# Fitting a nanobody to a ChbG/HpnK family deacetylase

This site on a ChbG/HpnK family deacetylase from Enterococcaceae posed a mixed chemical problem: aromatic and aliphatic side chains lay among charged ones. Covering greasy surface is generally favorable, but burying a charge without a partner is costly, and a binder has to balance the two.

Target sequence: MMHCIKKRFQMKAEHYLIVSADDFGLVPSVTEGIIEGLSNGCITETNYIATSDYCVEAARLAKINQINHMGIHLNLEIGRSCYNGSKLPNEIMIVGTSEYYEWVEKEFFAQCEYLLNQGLILTHLTYHKNIIIDYKMADIIIKIAQFYDVPIRRVTDERLNTYLTNAGIKMPDKRISNVVGIDYSINYLYESLKISNGNNSSVVEVICHPGYLSEELSKVSSLDTSRLKELKLFTDLQTICMIRKEGYKLKNYSILGEK

Starting nanobody: EVQLVESGGGLVQPGGSLTLSCAASGFTFGIRRMAWYRQAPGKKRELVAGVSSGGVTHYMDSVKGRFTISRDNAKNSVYLQMNSLRAEDTAVYYCAAIVFRGPWKLYWGQGTLVTVSS

This is the structural model for those sequences.
């Protein structure tokens, strides 16, 4: 009685998927697309750019649409510094100096506080591009994550992920993102989401960059038509059905921040 | 119900000291970050100091070395020791916590006024 045996064992393993949309507030068309995916698709989380010219309006729109919490999308190249108002990237400071790391720490705290000052709730840390590349940057992330009592997105370097988790920082077990040259499609997601160890609970983050196209977008981002394709992917009912059929429950980052 | 009750504000002269207290109830205090914010007339509310559940502190630059945040988990209380007070420290000071209640919510106290004036 194979069906009866499986029911009697009643596996407690839970598999959670966070579908995380980067670049909230980059430009209005991206913000609108992310809100569409949150309201009518399977996007479960978004990440706020506090340094853009459009970030205040984006926060207003989030609250109107009852999106009251999100991650910070920590960045060092878009818009203006939250700490001192100077243009980003900081082309005066020499990367790798103690003065640079002191400024980065102040800047990242200021970006987090800017999100809170908009009346939003900070739930996790994410990064625009691969900026967490050494242990000094990781130490800054540890300090911020510990101060706000929040989880973080996995970084690309597994040695740094080990360092971060050894400091007690919570993060998803796996991250999935588009790969240059690979079509970010329902089939790619299906292959990436296959559960290889059904006995262990897991939290997986799928990273996406959905949005509508606009002239403002083409001025600030090389991601253009791919954003519309990703918006269509993550608002398609077939994608939602596939995710559930593979055994995932859709969640946001609060699943990692609960105590 | 989450409640945060501030006390200890008042009128002091420049160079003086005050201790602000915040009594918290309605949530598991020891696992939550606590913070003091302030709002001066005509300005946005800003972080003054915060302390994580694990004791990690952060201070705005203008108060470093003058203010000390501490917590007493047995009393569900957070404190702000303010020394060497300046006129620009005049503000309403708010105790704050972010607490999970299904969604995360930001909670504020009613505030306590600190006036630094000769």
């Amino acid at each position: 009685m194979m069906h009866c045996i499986k029911k009697r064992f009643q596996m407690k393993a839970e598999h959670y998927l966070i579908v995380s949309a980067d670049d909230f507030g980059l430009v209005p068309s991206v913000t609108e697309g992310i809100i569409e995916g949150l309201s009518n698709g399977c996007i479960t989380e978004t990440n706020y750019i506090a340094t853009s010219d459009y970030c205040v309006e984006a926060a207003r729109l989030a609250k109107i649409n009852q999106i009251n919490h999100m991650g910070i999308h920590l960045n060092l190249e878009i818009g203006r510094s939250c700490y001192n108002g100077s243009k980003l990237p900081n082309e005066i400071m020499i990367v790798g100096t103690s003065e640079y790391y002191e400024w980065v720490e102040k800047e990242f705290f200021a970006q987090c506080e800017y999100l809170l000052n908009q009346g939003l709730i900070l739930t996790h840390l994410t990064y625009h591009k691969n900026i967490i590349i050494d242990y000094k940057m990781a130490d800054i992330i540890i300090k911020i994550a510990q101060f706000y009592d929040v989880p973080i997105r996995r970084v690309t370097d597994e040695r740094l992920n080990t360092y971060l988790t050894n400091a007690g920082i919570k993060m998803p077990d796996k991250r999935i993102s588009n790969v240059v040259g690979i079509d970010y499609s329902i089939n790619y997601l299906y292959e990436s989401l296959k559960i290889s160890n059904g006995n262990n609970s897991s939290v997986v983050e799928v990273i996406c960059h959905p949005g509508y196209l606009s002239e403002e977008l083409s001025k600030v981002s090389s991601l253009d038509t791919s954003r519309l394709k990703e918006l269509k992917l993550f608002t398609d009912l077939q994608t939602i059905c596939m995710i559930r059929k593979e055994g995932y429950k859709l969640k946001n980052y609060s699943i990692l921040g609960e105590k | 119900e989450v409640q945060l009750v501030e006390s200890g504000g008042g009128l002091v002269q420049p160079g003086g000291s005050l201790t602000l207290s915040c009594a918290a109830s309605g949530f598991t205090f020891g696992i939550r970050r606590m913070a003091w914010y302030r709002q001066a007339p005509g300005k946005k509310r800003e972080l003054v100091a915060g302390v994580s559940s694990g004791g990690v502190t952060h201070y705005m630059d203008s108060v470093k070395g003058r203010f000390t945040i501490s917590r007493d988990n047995a009393k569900n209380s957070v404190y702000l020791q303010m020394n060497s007070l300046r006129a620009e420290d005049t503000a309403v000071y708010y105790c704050a916590a972010i607490v999970f209640r299904g969604p995360w919510k930001l909670y504020w106290g009613q505030g306590t006024l600190v006036t630094v004036s000769s």

All structures and binding effects here were computed rather than measured, so they may be mistaken. Each variant was compared with the template, meaning the best design up to that point, and all changes were in the binder.

## 1. R32→E + G50→F

R32 in CDR1 grazed target D149 and K259, while G50 in CDR2 brushed target F147. Relative to the template, predicted binding deteriorated sharply.

No reliable pose emerged. An acid near target D149 or crowding by the new ring could have been responsible.

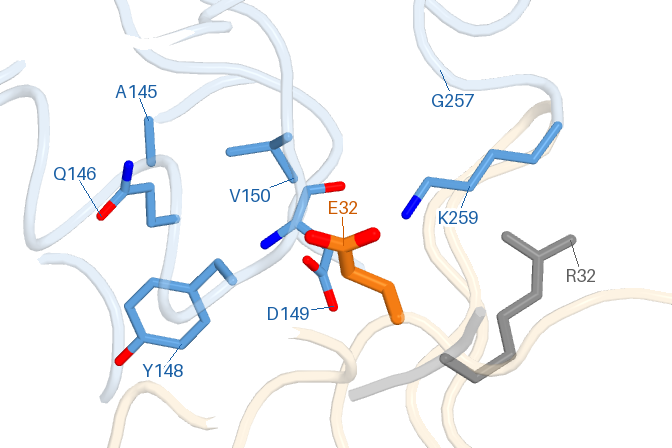
R32→E overlaid on the earlier pose near target D149 and K259, with the old side chain gray, the new one orange and target residues blue. Only one of the repeated predictions is pictured each time, with dashes for its possible hydrogen bonds; the text goes by what most predictions agree on, which may be fewer bonds.

## 2. R33→I

R33 in CDR1 formed a salt bridge with target E113, lay against F147 and Y148, and made a backbone hydrogen bond to D149. Scoring this change suggested much poorer binding.

The binder could not be placed with confidence. Perhaps the β-branched isoleucine fitted badly, or this particular template relied on arginine's polar contacts.

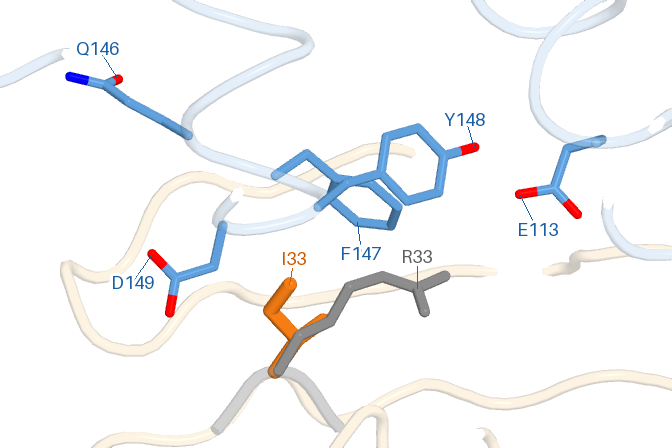
R33→I beside target E113, F147, Y148 and D149.

## 3. R33→Y + F100→A

This variant replaced both R33, with its bridge to target E113, and F100 in CDR3, which rested on target E258. With these changes, predicted affinity fell steeply.

The modelled complex was too uncertain to interpret, so neither the added ring nor the removed one could be singled out.

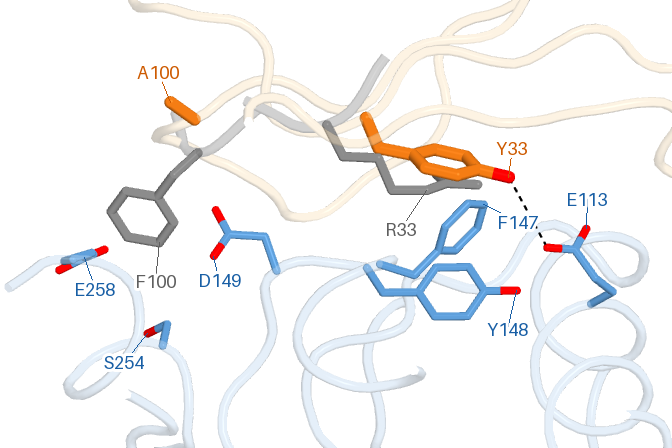
R33→Y + F100→A with target E113, F147, Y148 and E258.

## 4. S52→L

S52 in CDR2 touched target F147 and hydrogen-bonded to the backbone of Q146. Modelled binding was far weaker than the template's.

No dependable pose resulted. Leucine may have been too bulky for a position so close to the target backbone.

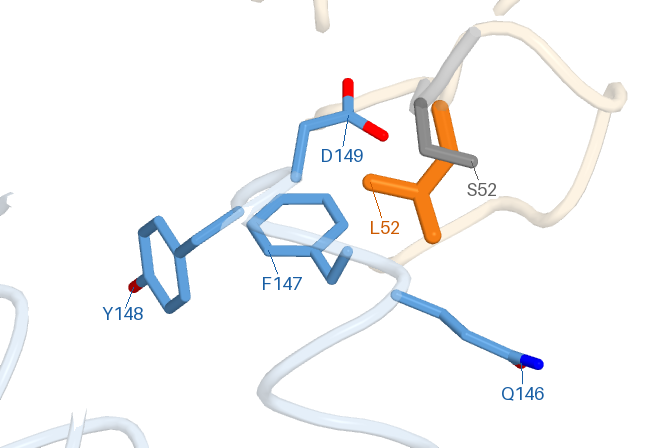
S52→L overlaid on the earlier pose, near target Q146 and F147.

## 5. P103→E

P103 in CDR3 had no consistent contact with the target. The calculation suggested better binding, and this variant became the template.

E103 made no lasting contact either, although binder R33 gained a hydrogen bond to the backbone of target F147. Removing proline's constraint may have let the loop settle differently.

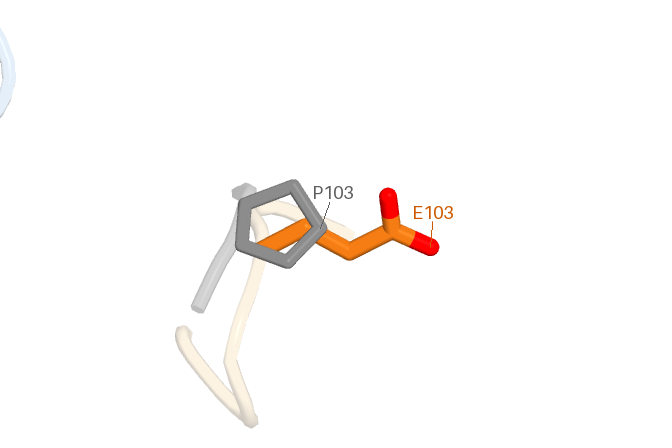
P103→E, with no target residue close enough to draw.

## 6. R33→L + K105→S

R33 now engaged target E113, F147, Y148 and D149, whereas K105 in CDR3 only skimmed target I121. With this pair, expected affinity dropped a long way.

Without a trustworthy pose, the contacts could not show which change mattered.

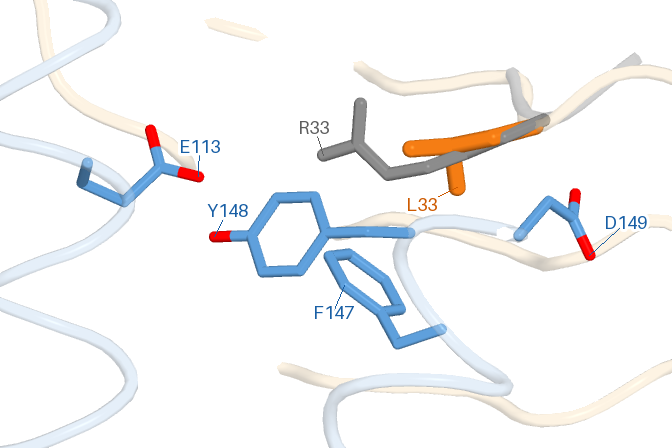
R33→L near target E113, F147, Y148 and D149.

## 7. R33→L + I98→Y

Here the replacement of R33, the partner of target E113, came with a change at I98 in CDR3, which leaned on target I121. Against the template, predicted binding deteriorated greatly.

The binder's placement was again uncertain, leaving the loss unexplained.

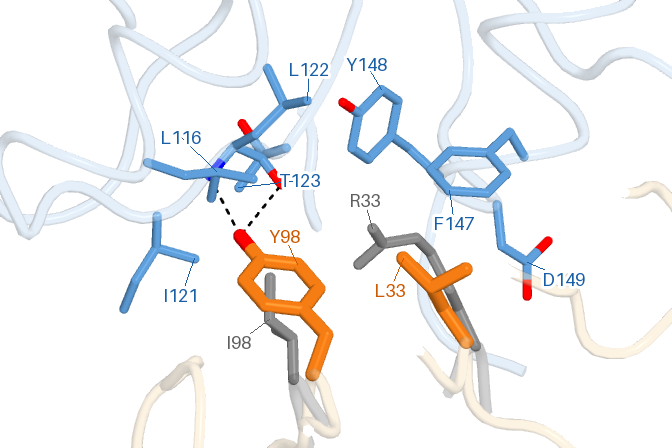
R33→L + I98→Y with target I121, L122, F147 and Y148.

## 8. F29→S + R33→L

F29 in CDR1 had no stable target contact, while R33 still bridged to target E113 and lay on F147 and Y148. Scoring the pair suggested much better binding, and both changes joined E103 in the template.

L33 kept the packing on target F147 and Y148 without arginine's polar bonds, and S29 made no steady contact. Binder R32 now packed against target D149, formed a salt bridge with it and hydrogen-bonded to the backbone of G257. Meanwhile, binder I31 left target K259, and binder S52 and S53 lost backbone-mediated hydrogen bonds to target Q146 and D149, respectively.

Leucine suits an aromatic patch, yet it had fared badly with other partners. Possibly S29 let CDR1 rearrange around it, but neither change was tested alone.

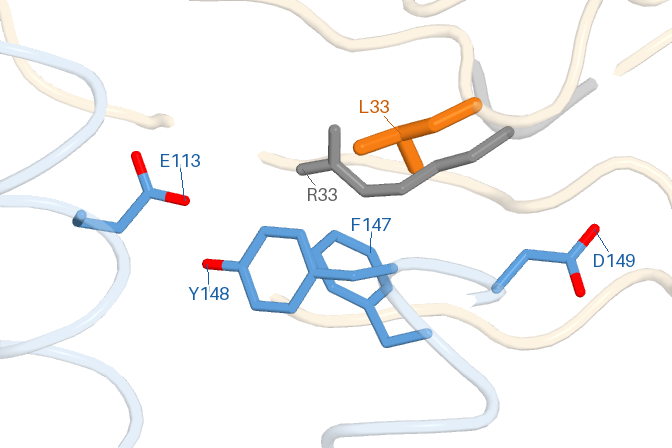
R33→L shown with target E113, F147, Y148 and D149.

## 9. I98→Y

In this template, I98 no longer touched the target consistently. With tyrosine there, predicted affinity rose, and the change was carried forward.

Y98 lay against target I121 and hydrogen-bonded to the backbone of L122, while binder L106 lost its contact with target I121. Tyrosine's reach and hydroxyl probably suited this mix of greasy side chain and polar backbone. Variant 7 differed from this design only in retaining F29, which showed how much S29 mattered to the prediction in this setting.

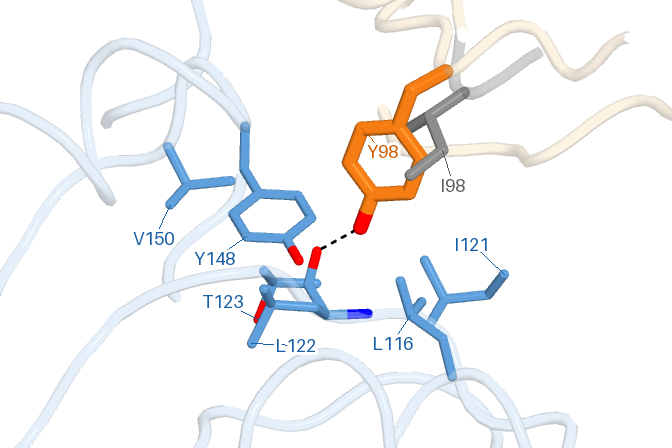
I98→Y beside target L116, I121 and L122.

## 10. F100→T

F100 by now covered target S254, G257 and E258. Compared with the template, computed binding worsened substantially.

T100 hydrogen-bonded to target D149, but the ring's packing was gone. Binder W104 also lost its contacts with target H69 and G257, and binder R32 its packing on target K259. The ring may therefore have supported its neighbors as well.

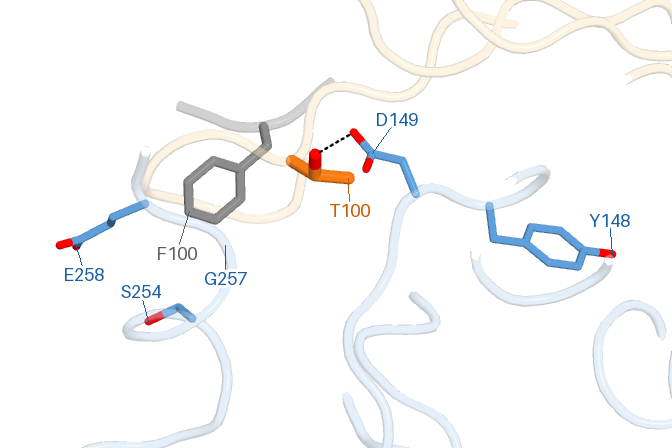
F100→T with target D149, S254, G257 and E258.

## 11. R32→E

R32 paired with target D149, bonded to the backbone of G257 and lay against the like-charged K259. Scoring the charge reversal pointed to far poorer binding.

The pose shifted, leaving E32 in glancing contact with target E191, and binder Y98 lost its packing on target I121. Repulsion from target D149, in place of a salt bridge, was a likely cause.

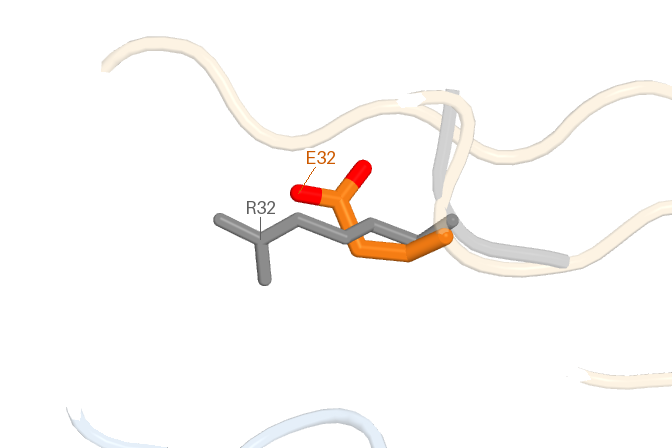
R32→E with the old binder overlaid on the new pose and no target residue close enough to draw.

## 12. F100→P

The template's F100 rested on target S254, G257 and E258. With proline instead, modelled affinity fell heavily.

P100 packed against target D149, and binder R45 gained a backbone hydrogen bond to target N117. However, binder R32 lost its bond to target G257 and its packing on K259. Like threonine, proline was probably too small to stand in for the aromatic ring.

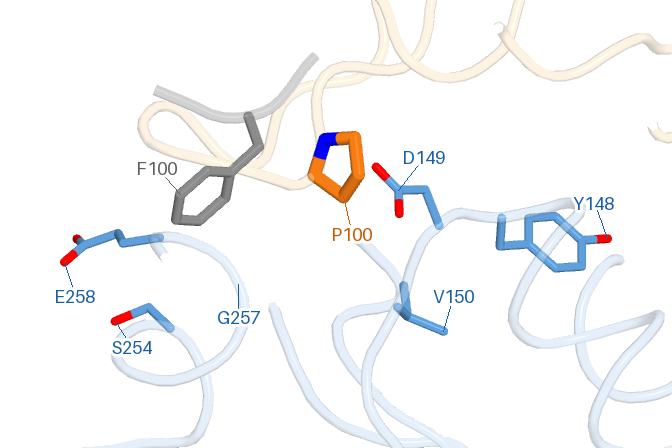
F100→P near target D149, S254, G257 and E258.

## 13. R32→L + V56→R

R32 held target D149 and G257, while V56 in CDR2 sat against target Q146 and F147. Predicted binding dropped well below the template's.

L32 still touched target D149 but could not supply arginine's polar bonds. R56 packed against target K143 and Q146, hydrogen-bonding to the latter, but left F147. Binder R45 again gained a backbone bond to target N117. Losing R32 plausibly outweighed these gains, although either change could have hurt.

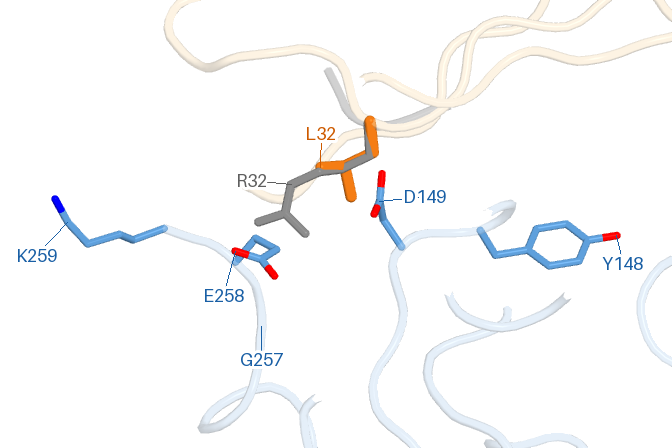
R32→L beside target D149, G257 and K259.

## 14. R32→Y + Y98→M

This variant replaced R32, the partner of target D149, and Y98, which engaged target I121 and L122. The calculation suggested much weaker binding.

No convincing pose was obtained. Tyrosine lacks arginine's charge and methionine lacks tyrosine's hydroxyl, so either loss may have contributed.

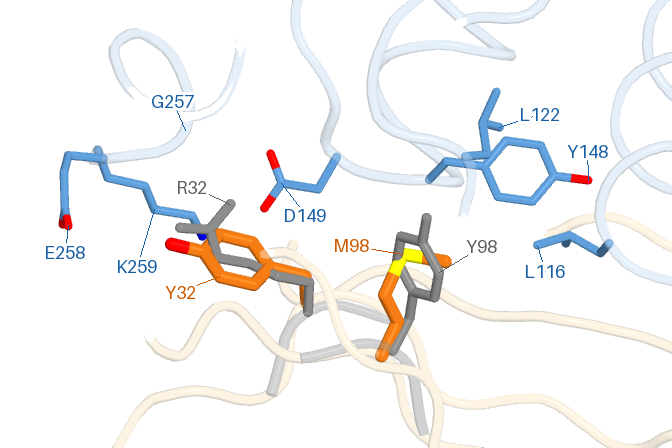
R32→Y + Y98→M overlaid on the earlier pose, with target L122, D149 and G257.

## 15. S53→R

S53 in CDR2 hydrogen-bonded to target K259. With arginine there, predicted affinity stayed about where it was, and the template was kept.

R53 formed a salt bridge with target D149 and bonded to the backbone of K259. Binder R32 lost both its packing on target K259 and the close approach of their like charges. The gains and losses may simply have cancelled.

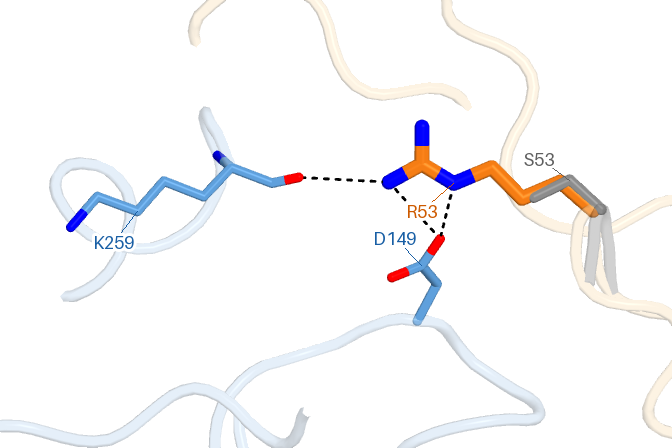
S53→R with target D149 and K259.

## What the predictions favored

The best design was variant 9, carrying F29→S + R33→L + I98→Y + P103→E. It was predicted to bind far better than the start, with a confidently modelled interface.

Final sequence: EVQLVESGGGLVQPGGSLTLSCAASGFTSGIRLMAWYRQAPGKKRELVAGVSSGGVTHYMDSVKGRFTISRDNAKNSVYLQMNSLRAEDTAVYYCAAYVFRGEWKLYWGQGTLVTVSS

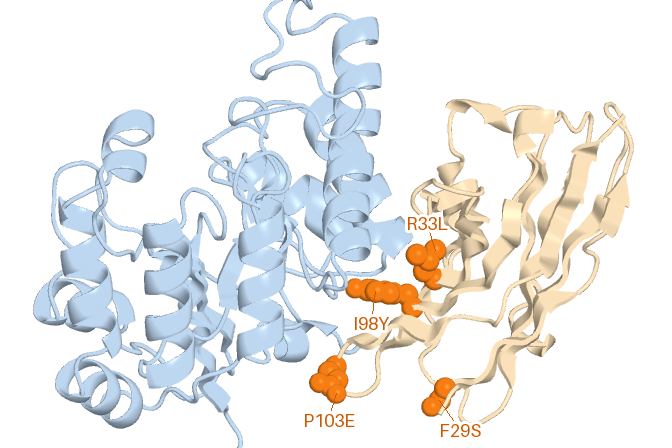
The final complex, with the target pale blue, the binder pale orange and side chains that differ from the start as orange spheres.

The predictions favored arginine at binder position 32 to pair with target D149, phenylalanine at 100 to cover target S254, G257 and E258, and tyrosine at 98 to reach target I121 and the L122 backbone. Leucine at binder position 33 suited target F147 and Y148, but was favored only alongside binder S29. Both S29 and E103 appeared to help indirectly.

Around these, binder L47, S52, V56 and H58 surrounded target F147, while binder Y37 bonded to target E113 and binder D61 paired with target K106. Binder W104 spread across target T123, V150, P151 and nearby residues. Most of these positions were never varied, so their preferences remained open.

The predictions argued against an acid at binder position 32, a small side chain at 100, leucine at 52 and, at least in the starting background, isoleucine at 33. An extra salt bridge from position 53 brought no clear predicted benefit.